# Tuning an antibody against a bacterial PRD domain

The target, from a PRD domain-containing protein of Enterobacterales: MAFIRTLLEGRNITPNAVQEQMLTSHVRAMAHRSLTGEPLPEVEESLFEEISADSLEMAKAVVEQFGNLPVEEAWLLSVHFEVAKDNL

The starting antibody Fv: VH: EVQLVQSGAEVKKPGESLKISCKGSGYTFTDYDLHWVRQAPGQRLEWMGSIKPKTGETAYNQKFKDRFVFSLDTSVSTAYLQISSLKAEDTAVYYCARKHLLAIGYWGQGTTVTVSS VL: DIQMTQSPSSVSASVGDRVTITCSASQGVYKFLNWYQQKPGKAPKLLIYHAGILHSGVPSRFSGSGSGTDFTLTISSLQPEDFATYYCQYFGAYTSTFGGGTKLEIK

A model of the two together, with the target as the first chain:
Amino acid sequence: MAFIRTLLEGRNITPNAVQEQMLTSHVRAMAHRSLTGEPLPEVEESLFEEISADSLEMAKAVVEQFGNLPVEEAWLLSVHFEVAKDNL
Amino acid sequence: EVQLVQSGAEVKKPGESLKISCKGSGYTFTDYDLHWVRQAPGQRLEWMGSIKPKTGETAYNQKFKDRFVFSLDTSVSTAYLQISSLKAEDTAVYYCARKHLLAIGYWGQGTTVTVSS
Amino acid sequence: DIQMTQSPSSVSASVGDRVTITCSASQGVYKFLNWYQQKPGKAPKLLIYHAGILHSGVPSRFSGSGSGTDFTLTISSLQPEDFATYYCQYFGAYTSTFGGGTKLEIK
């Protein structure tokens, strides 16, 4: 979470309290999948076509911290970063 | 602000055709998928399908593959729903709506279609 | 073909009550499940998407939970403006299905 806060601050993005709860819950689920090997269900890339490049790059950087998660984790995480942009 | 403005109400007879327009404004029309949703009187929402304005690619609910056609005129930021060979069961409100992330986030006001003999 | 079953079909509650509405999918949909509010004569409004992400401007008394096949929408403290019909929706890349709706009536 500290790494994620650093990325968001660098982009001037401040999640509201509800968004931070949802993001934290999602990251815990990612950590659980990383530790246990539980698979992520298949997701279609086309659902994420409107995600901005910066949200996706932040998500990829977070996924790389785990080292063993598939790229689909970045697509799902990027939604949380994109949503937080609406707080401006 | 994002807006979707639909053409006005229609009263038709069985066997006729109609074309509903949906004009998008306040955003880049080609960047977001459009969806069509039907609601018959007193019934649930029904997803009819979608169209990608960037490519023209469509996806149809199997129920609506036969007489329902989605189309676009990107030069005027407008989507169309064409219904041919109208039936009484086509009486409904028809919505166009724009994708927002993993959902349908912006809705037109709806177009009421009445098909009666 | 994914079917969405909502329950209850209607509920009557008082201002300040906690209300829970459920939605079940015929197959696993992971978290690709949305909630909409519709008032009579109006287009639906997006409340929640991806099972639990609150749409911009939606009050925090609304929350969603679930994954796979079973999902809930919760209103923690019902307000008079929450009178509406609520729909769940499976949202896939190439198809979508709405639930049958739950009519919420305020006493």

The site mixes acidic and greasy surfaces. The heavy chain faces target Glu49, Glu50 and Glu82, while the light chain spreads across a loop carrying Pro41, Val43 and Glu44 and helices carrying Leu76, His80 and Val83. Both chains meet target Leu47.

All structures here are computed, as is every verdict on whether binding rises, falls or holds; nothing is measured. Each step modifies the best design so far, the current lead, and is compared with it. Residues are numbered sequentially along each chain, with antibody residues labelled heavy or light.

## Step 1: Heavy 99

Problem: Heavy Lys99, in CDR-H3, hydrogen-bonds to the backbone of target Leu47 and forms a salt bridge with Glu50. Could Lys99Arg boost affinity?

Solution: Yes, it is predicted to boost binding, and becomes the current lead. Arginine keeps those interactions, rests against Glu50 and adds a salt bridge to Glu49. Its broad guanidinium group probably serves neighbouring acids better than lysine's compact tip. Elsewhere, heavy Leu102 loses target Phe48, and light Ile53 loses His80.

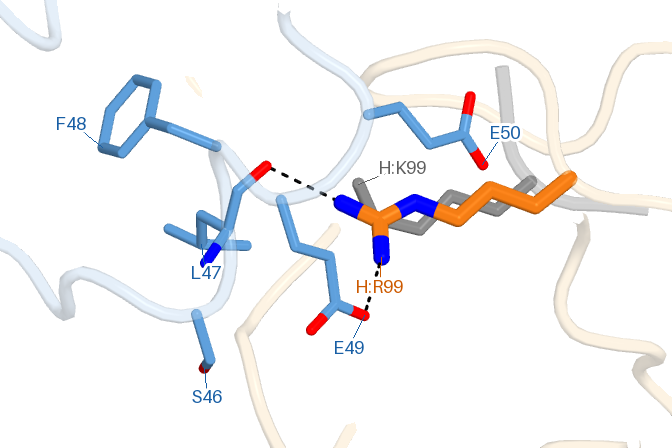
Heavy Lys99Arg beside target Leu47, Glu49 and Glu50, with the old side chain gray, the new one orange and the target blue. Each close-up shows one of several predicted models, with close polar atoms joined by dashes; the text counts only contacts that most of the models share.

## Step 2: Heavy 99 and 101, light 53

Problem: Heavy Arg99 holds target Leu47, Glu49 and Glu50; heavy Leu101 lies against Glu50 and Glu82; light Ile53 touches Met22 and Val83. Is heavy Arg99Pro/Leu101Ala with light Ile53Leu a stronger binder, a weaker one or unchanged?

Solution: A weaker binder, by prediction. Proline only grazes Glu50 and alanine keeps just Glu82, although leucine adds His80. Losing arginine's salt bridges is a plausible cause, but the substitutions cannot be separated.

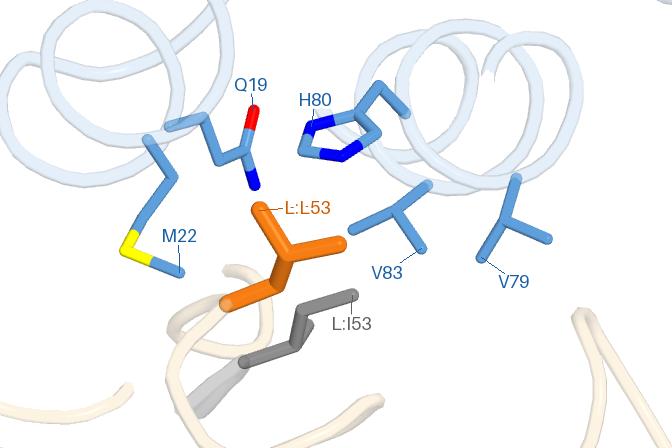
Light Ile53Leu near target Met22, His80 and Val83.

## Step 3: Heavy 101

Problem: Heavy Leu101 leans on target Glu50 and Glu82, and its backbone hydrogen-bonds to Glu50. Would you expect Leu101Arg to destabilise the complex?

Solution: No, predicted stability stays about the same, so the lead stands. Arginine keeps the backbone bond and Glu82, trades packing on Glu50 for Val83, and forms a salt bridge with Asp86. The gains may simply offset the loss.

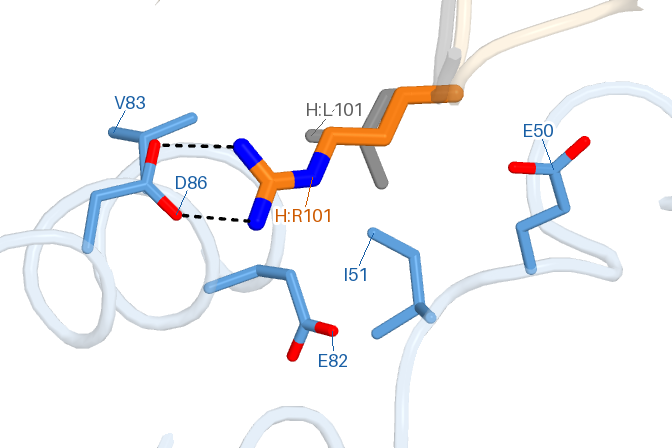
Heavy Leu101Arg among target Glu50, Glu82, Val83 and Asp86.

## Step 4: Heavy 32

Problem: Heavy Tyr32, in CDR-H1, rests against target Glu50. Would one anticipate Tyr32Met binding less well than the current lead?

Solution: Yes, weaker binding is predicted. Methionine still reaches Glu50, but heavy Leu101 stops packing against that residue. A rigid ring may brace this corner better than a flexible chain.

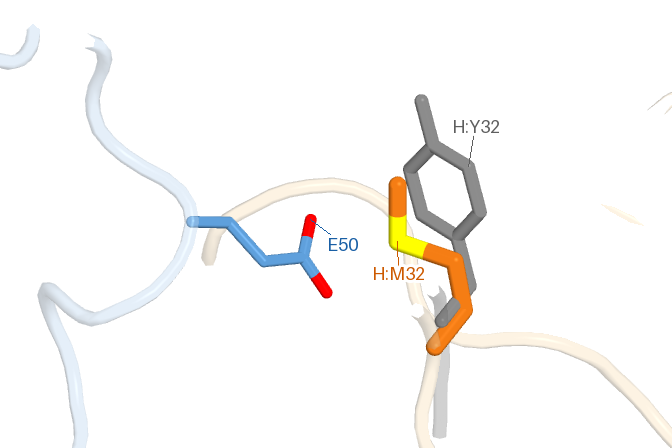
Heavy Tyr32Met next to target Glu50.

## Step 5: Light 92

Problem: Light Gly92, in CDR-L3, just brushes target Leu47. Could Gly92Thr strengthen binding?

Solution: No, it is predicted to reduce binding. Threonine makes only glancing contact with Glu44 and Leu47, while neighbouring light Ala93 leaves both for Ser46. The branched side chain probably disturbs a loop shape that glycine allows.

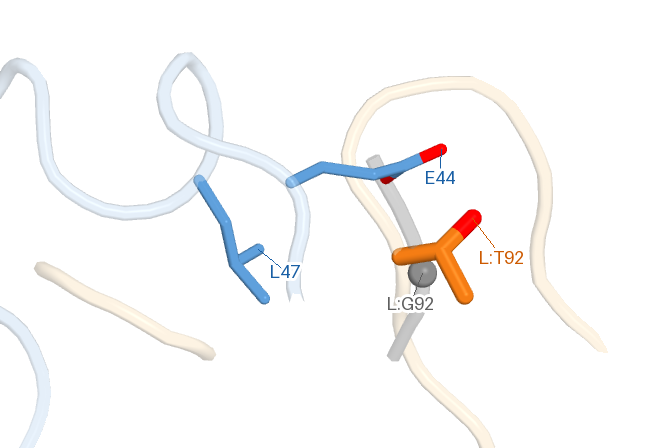
Light Gly92Thr near target Glu44 and Leu47.

## Step 6: Heavy 52

Problem: Heavy Lys52, in CDR-H2, forms a salt bridge with target Glu49. Sort Lys52Asp into one of three bins: stronger binder, weaker binder or no change.

Solution: A far weaker binder is predicted, with no reliable bound arrangement from which to read contacts. Removing the positive charge presumably costs the salt bridge, and aspartate could repel Glu49, which already has heavy Asp33 nearby.

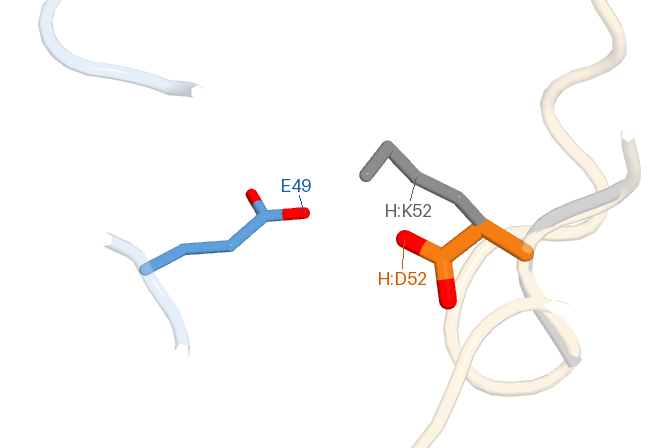
Heavy Lys52Asp, overlaid on the earlier design's pose, beside target Glu49.

## Step 7: Light 53

Problem: Light Ile53, in CDR-L2, sits against target Met22 and Val83. Would you expect Ile53Phe to destabilise the complex?

Solution: No, the complex is predicted to be stabilised, making this the current lead. Phenylalanine keeps both partners and extends to Gln19 and His80, while light His50 settles against Val79. The larger ring likely covers this partly hydrophobic helical surface more fully.

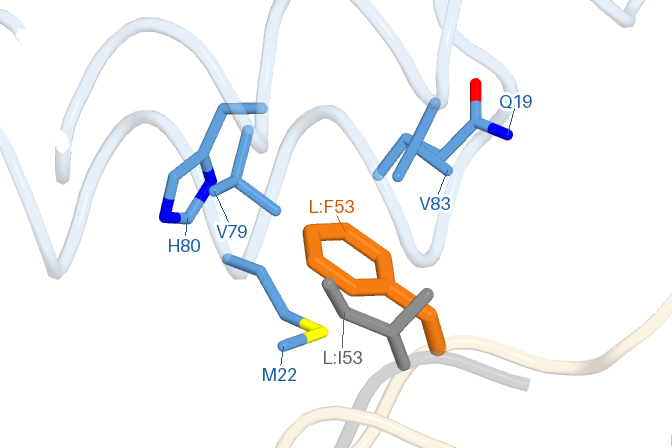
Light Ile53Phe against target Gln19, Met22, His80 and Val83.

## Step 8: Light 49

Problem: Light Tyr49, a framework residue, contacts target Val83. Would one anticipate poorer binding from Tyr49Phe?

Solution: No, comparable binding is expected, and the substitution is not kept. Phenylalanine meets Val83 too, suggesting that the hydroxyl adds little.

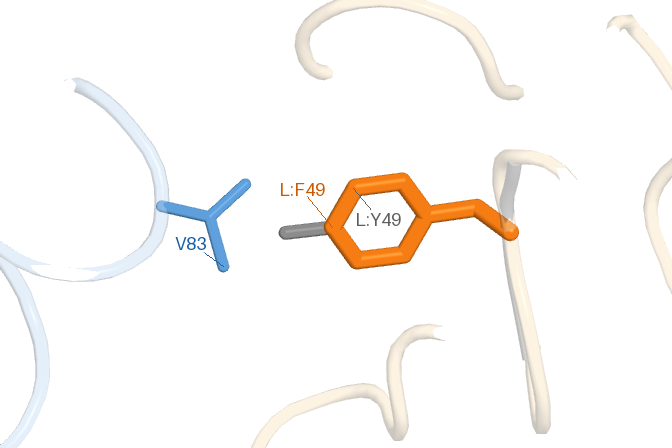
Light Tyr49Phe beside target Val83.

## Step 9: Heavy 52 and 102, light 49

Problem: Heavy Lys52 pairs with target Glu49, heavy Leu102 touches Leu47 and Val79, and light Tyr49 touches Val83. Could heavy Lys52Tyr/Leu102Asn with light Tyr49Asp improve affinity?

Solution: No, predicted binding falls sharply, and the antibody cannot be placed with confidence. The variant removes a favourable charge and puts polar groups where hydrophobic ones met the target. Any of these could contribute.

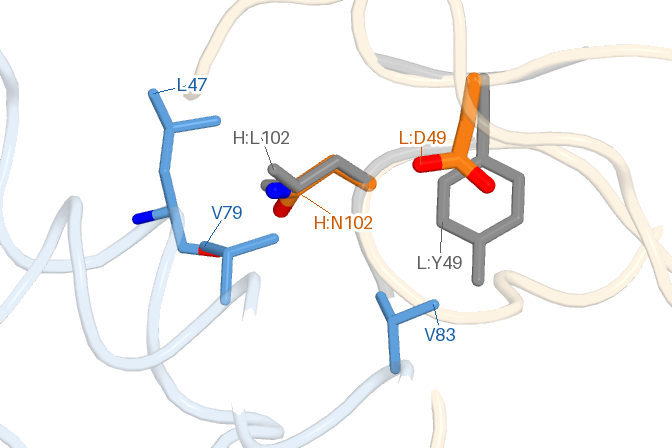
Heavy Leu102Asn and light Tyr49Asp, overlaid on the earlier design's pose, near target Leu47, Val79 and Val83.

## Step 10: Light 30

Problem: Light Tyr30, in CDR-L1, lies against target Pro41 and Leu76. Which bin takes Tyr30His: stronger, weaker or no change?

Solution: Essentially no predicted change, so the lead stays. Histidine keeps Pro41, gives up Leu76 and hydrogen-bonds to the backbone of Pro41 and Glu42. Polar bonding appears to compensate for lost packing.

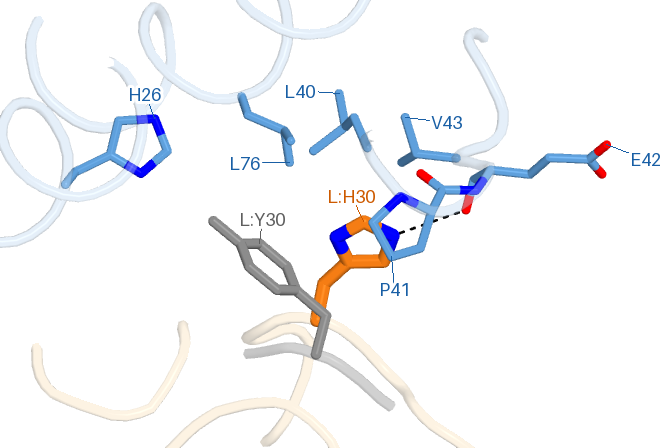
Light Tyr30His near target Pro41, Glu42 and Leu76.

## Step 11: Heavy 101, light 30 and 49

Problem: Heavy Leu101 touches target Glu50 and Glu82, light Tyr30 touches Pro41 and Leu76, and light Tyr49 touches Val83. Would you expect heavy Leu101Arg with light Tyr30Leu/Tyr49Phe to destabilise the complex?

Solution: No, it is predicted to be stabilised, and all three substitutions enter the current lead. Arginine retains the backbone bond to Glu50 and forms a salt bridge with Asp86. Leucine keeps Pro41, phenylalanine keeps Val83, and light Phe32 takes over Leu76.

Heavy Leu101Arg and light Tyr49Phe each looked neutral alone, but light Tyr30Leu is not tested separately, so the gain belongs to the combination.

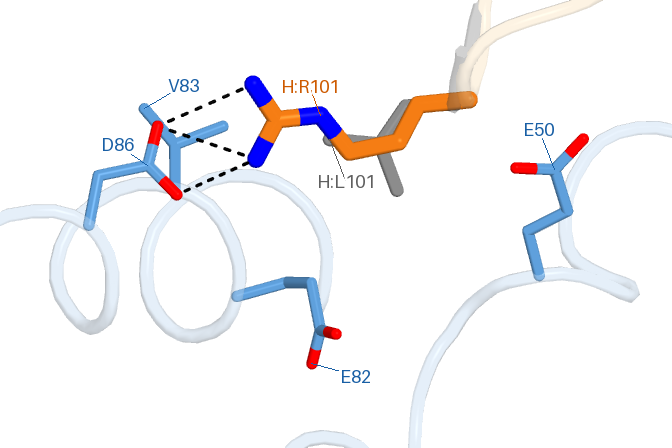
Heavy Leu101Arg with target Glu50, Glu82, Val83 and Asp86.

## Step 12: Heavy 104

Problem: Heavy Ile104, in CDR-H3, has no lasting contact with the target. Would one anticipate Ile104Leu binding less well?

Solution: No, similar binding is predicted, and the lead is retained. Leucine also stays clear of the target, as might be expected of so conservative a swap. Light Leu30 picks up target Leu76 without evident benefit.

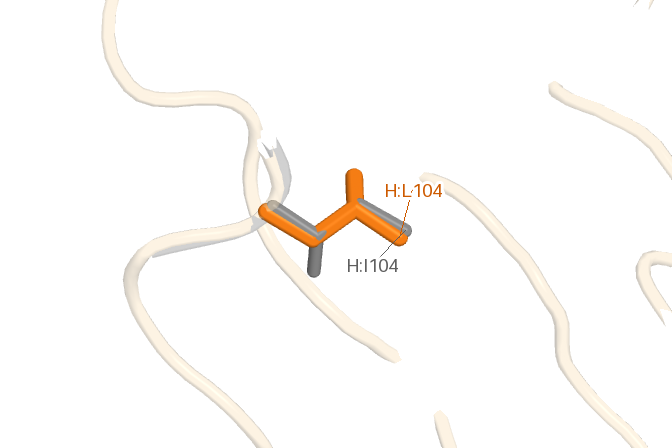
Heavy Ile104Leu, with no target residue close enough to draw.

## Step 13: Light 53

Problem: Light Phe53 covers target Gln19, Met22, His80 and Val83. Could Phe53Glu boost affinity?

Solution: No, it is predicted to reduce binding greatly. Glutamate keeps Met22 and hydrogen-bonds to His80, but loses Gln19 and Val83. That bond probably cannot repay the lost ring packing and the cost of placing a charge on a greasy surface, even with heavy Arg101 gaining contacts to target Glu82 and Val83.

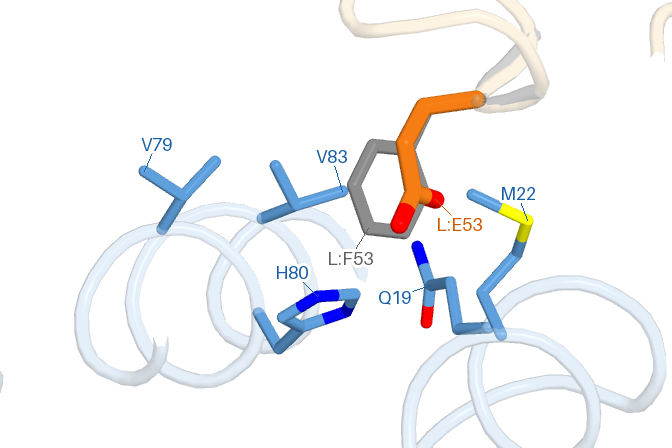
Light Phe53Glu near target Gln19, Met22, His80 and Val83.

## Step 14: Light 94

Problem: Light Tyr94, in CDR-L3, rests on target Glu44. Sort Tyr94Arg: stronger binder, weaker binder or no change?

Solution: No appreciable change is predicted, and it is not carried forward. Despite the nearby acid, arginine finds no steady partner, while light Leu30 gains target Leu76. The tyrosine's contact may be worth little, and an opposite charge nearby does not guarantee a salt bridge.

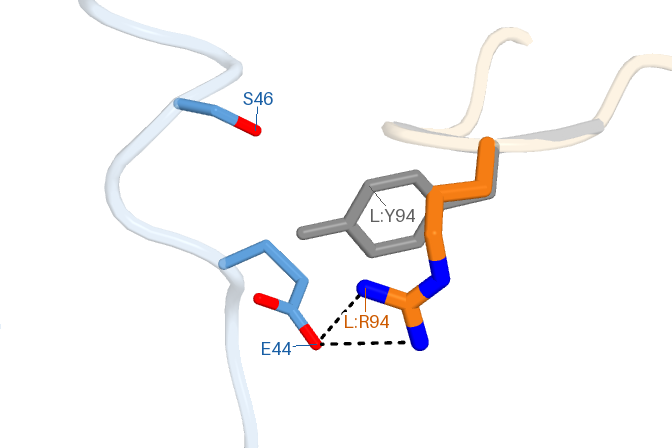
Light Tyr94Arg near target Glu44 and Ser46.

## Step 15: Heavy 99, light 30 and 49

Problem: Heavy Arg99 engages target Leu47, Glu49 and Glu50; light Leu30 touches Pro41; light Phe49 touches Val83. Would you expect heavy Arg99Ala with light Leu30Trp/Phe49Val to destabilise the complex?

Solution: Yes, severe destabilisation is predicted. Alanine scarcely reaches Glu50, and valine lets go of Val83. Tryptophan spreads over Leu40, Pro41 and Leu76, but light Phe32 loses Leu76. The missing salt bridges and ring packing likely outweigh any gain, though no single substitution can be blamed.

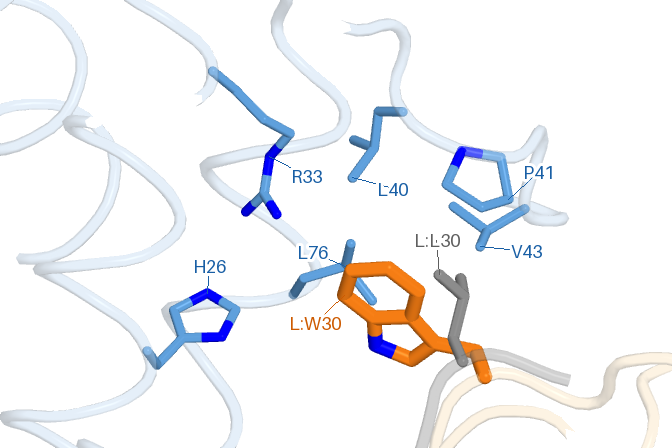
Light Leu30Trp beside target Leu40, Pro41 and Leu76.

## Step 16: Heavy 99 and 102, light 49

Problem: Heavy Arg99 bridges target Glu49 and Glu50, heavy Leu102 touches Leu47 and Val79, and light Phe49 touches Val83. Would one anticipate heavy Arg99Tyr/Leu102Val with light Phe49Thr trailing the current lead?

Solution: Yes, much weaker binding is predicted. Tyrosine merely leans on Glu50, valine shifts to Ile51, Glu82 and Val83, and threonine only skims Val83. Heavy Arg101 also loses its backbone bond to Glu50. Together the substitutions seem to reseat CDR-H3, and new hydrogen bonds from heavy Asp33 and His100 do not compensate.

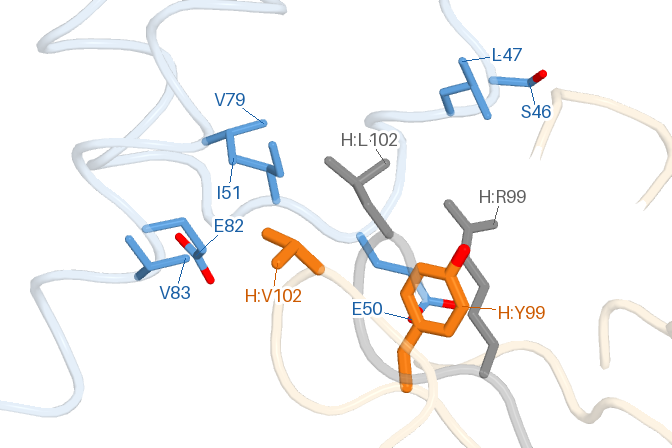
Heavy Arg99Tyr/Leu102Val among target Leu47, Glu50, Ile51, Val79, Glu82 and Val83.

## Step 17: Heavy 99, light 32 and 91

Problem: Heavy Arg99 holds target Leu47, Glu49 and Glu50. Light Phe32 nestles against Val43, Leu47, Phe48 and Leu76, and light Phe91 against Leu47. Could heavy Arg99Lys with light Phe32Asp/Phe91Met raise affinity?

Solution: No, a steep drop is predicted. Lysine loses Glu49, reversing step 1. Aspartate abandons the hydrophobic cluster and sits near the like-charged Glu44, while methionine hardly meets Leu47. Stripping the rings from around Leu47 probably adds to the damage, though their share is not isolated.

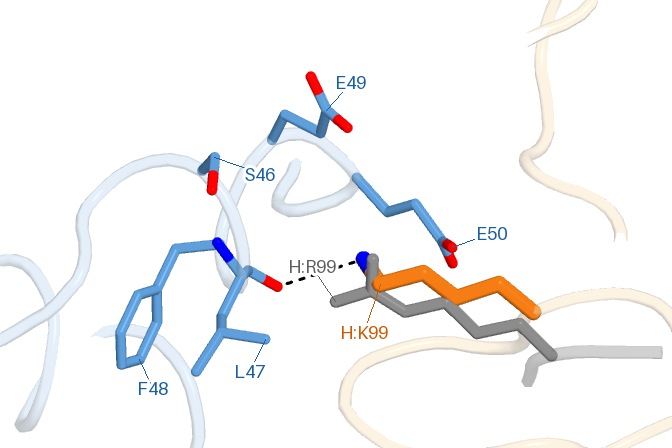
Heavy Arg99Lys beside target Leu47, Glu49 and Glu50.

## What this target wants

The best design comes from step 11 and carries heavy Lys99Arg/Leu101Arg with light Tyr30Leu/Tyr49Phe/Ile53Phe. It is predicted to bind far better than the start, with a confidently modelled interface.

Its sequence: VH: EVQLVQSGAEVKKPGESLKISCKGSGYTFTDYDLHWVRQAPGQRLEWMGSIKPKTGETAYNQKFKDRFVFSLDTSVSTAYLQISSLKAEDTAVYYCARRHRLAIGYWGQGTTVTVSS VL: DIQMTQSPSSVSASVGDRVTITCSASQGVLKFLNWYQQKPGKAPKLLIFHAGFLHSGVPSRFSGSGSGTDFTLTISSLQPEDFATYYCQYFGAYTSTFGGGTKLEIK

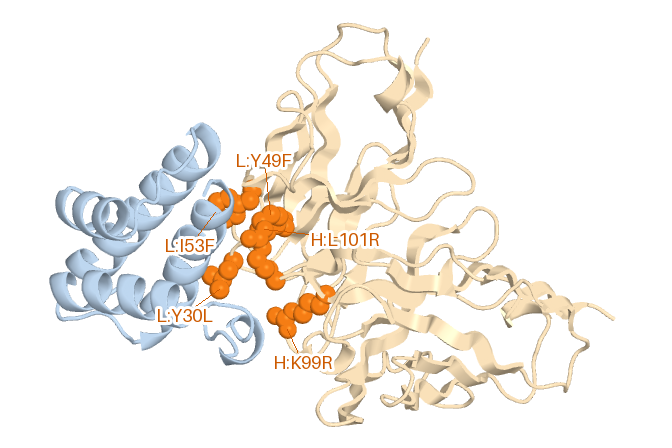
The final complex, target pale blue and antibody pale orange, with side chains that differ from the start as orange spheres.

The predictions favor positive charge facing target Glu49 and Glu50: arginine at heavy 99 and lysine at heavy 52, supported by heavy Tyr32. Heavy Arg101 reaches target Asp86, but shows a benefit only in combination.

On the hydrophobic surfaces, they favor phenylalanine at light 53 and either phenylalanine or tyrosine at light 49, over target Val83. Light Phe32, light Phe91 and heavy Leu102 surround target Leu47 and look worth keeping, although they are only changed alongside other residues. Light 30, light 94 and heavy 104 appear more tolerant.

The predictions argue against acids at heavy 52 or light 53, a branched residue in place of light Gly92, and combinations that remove heavy Arg99 or put small or polar side chains on the greasy patches.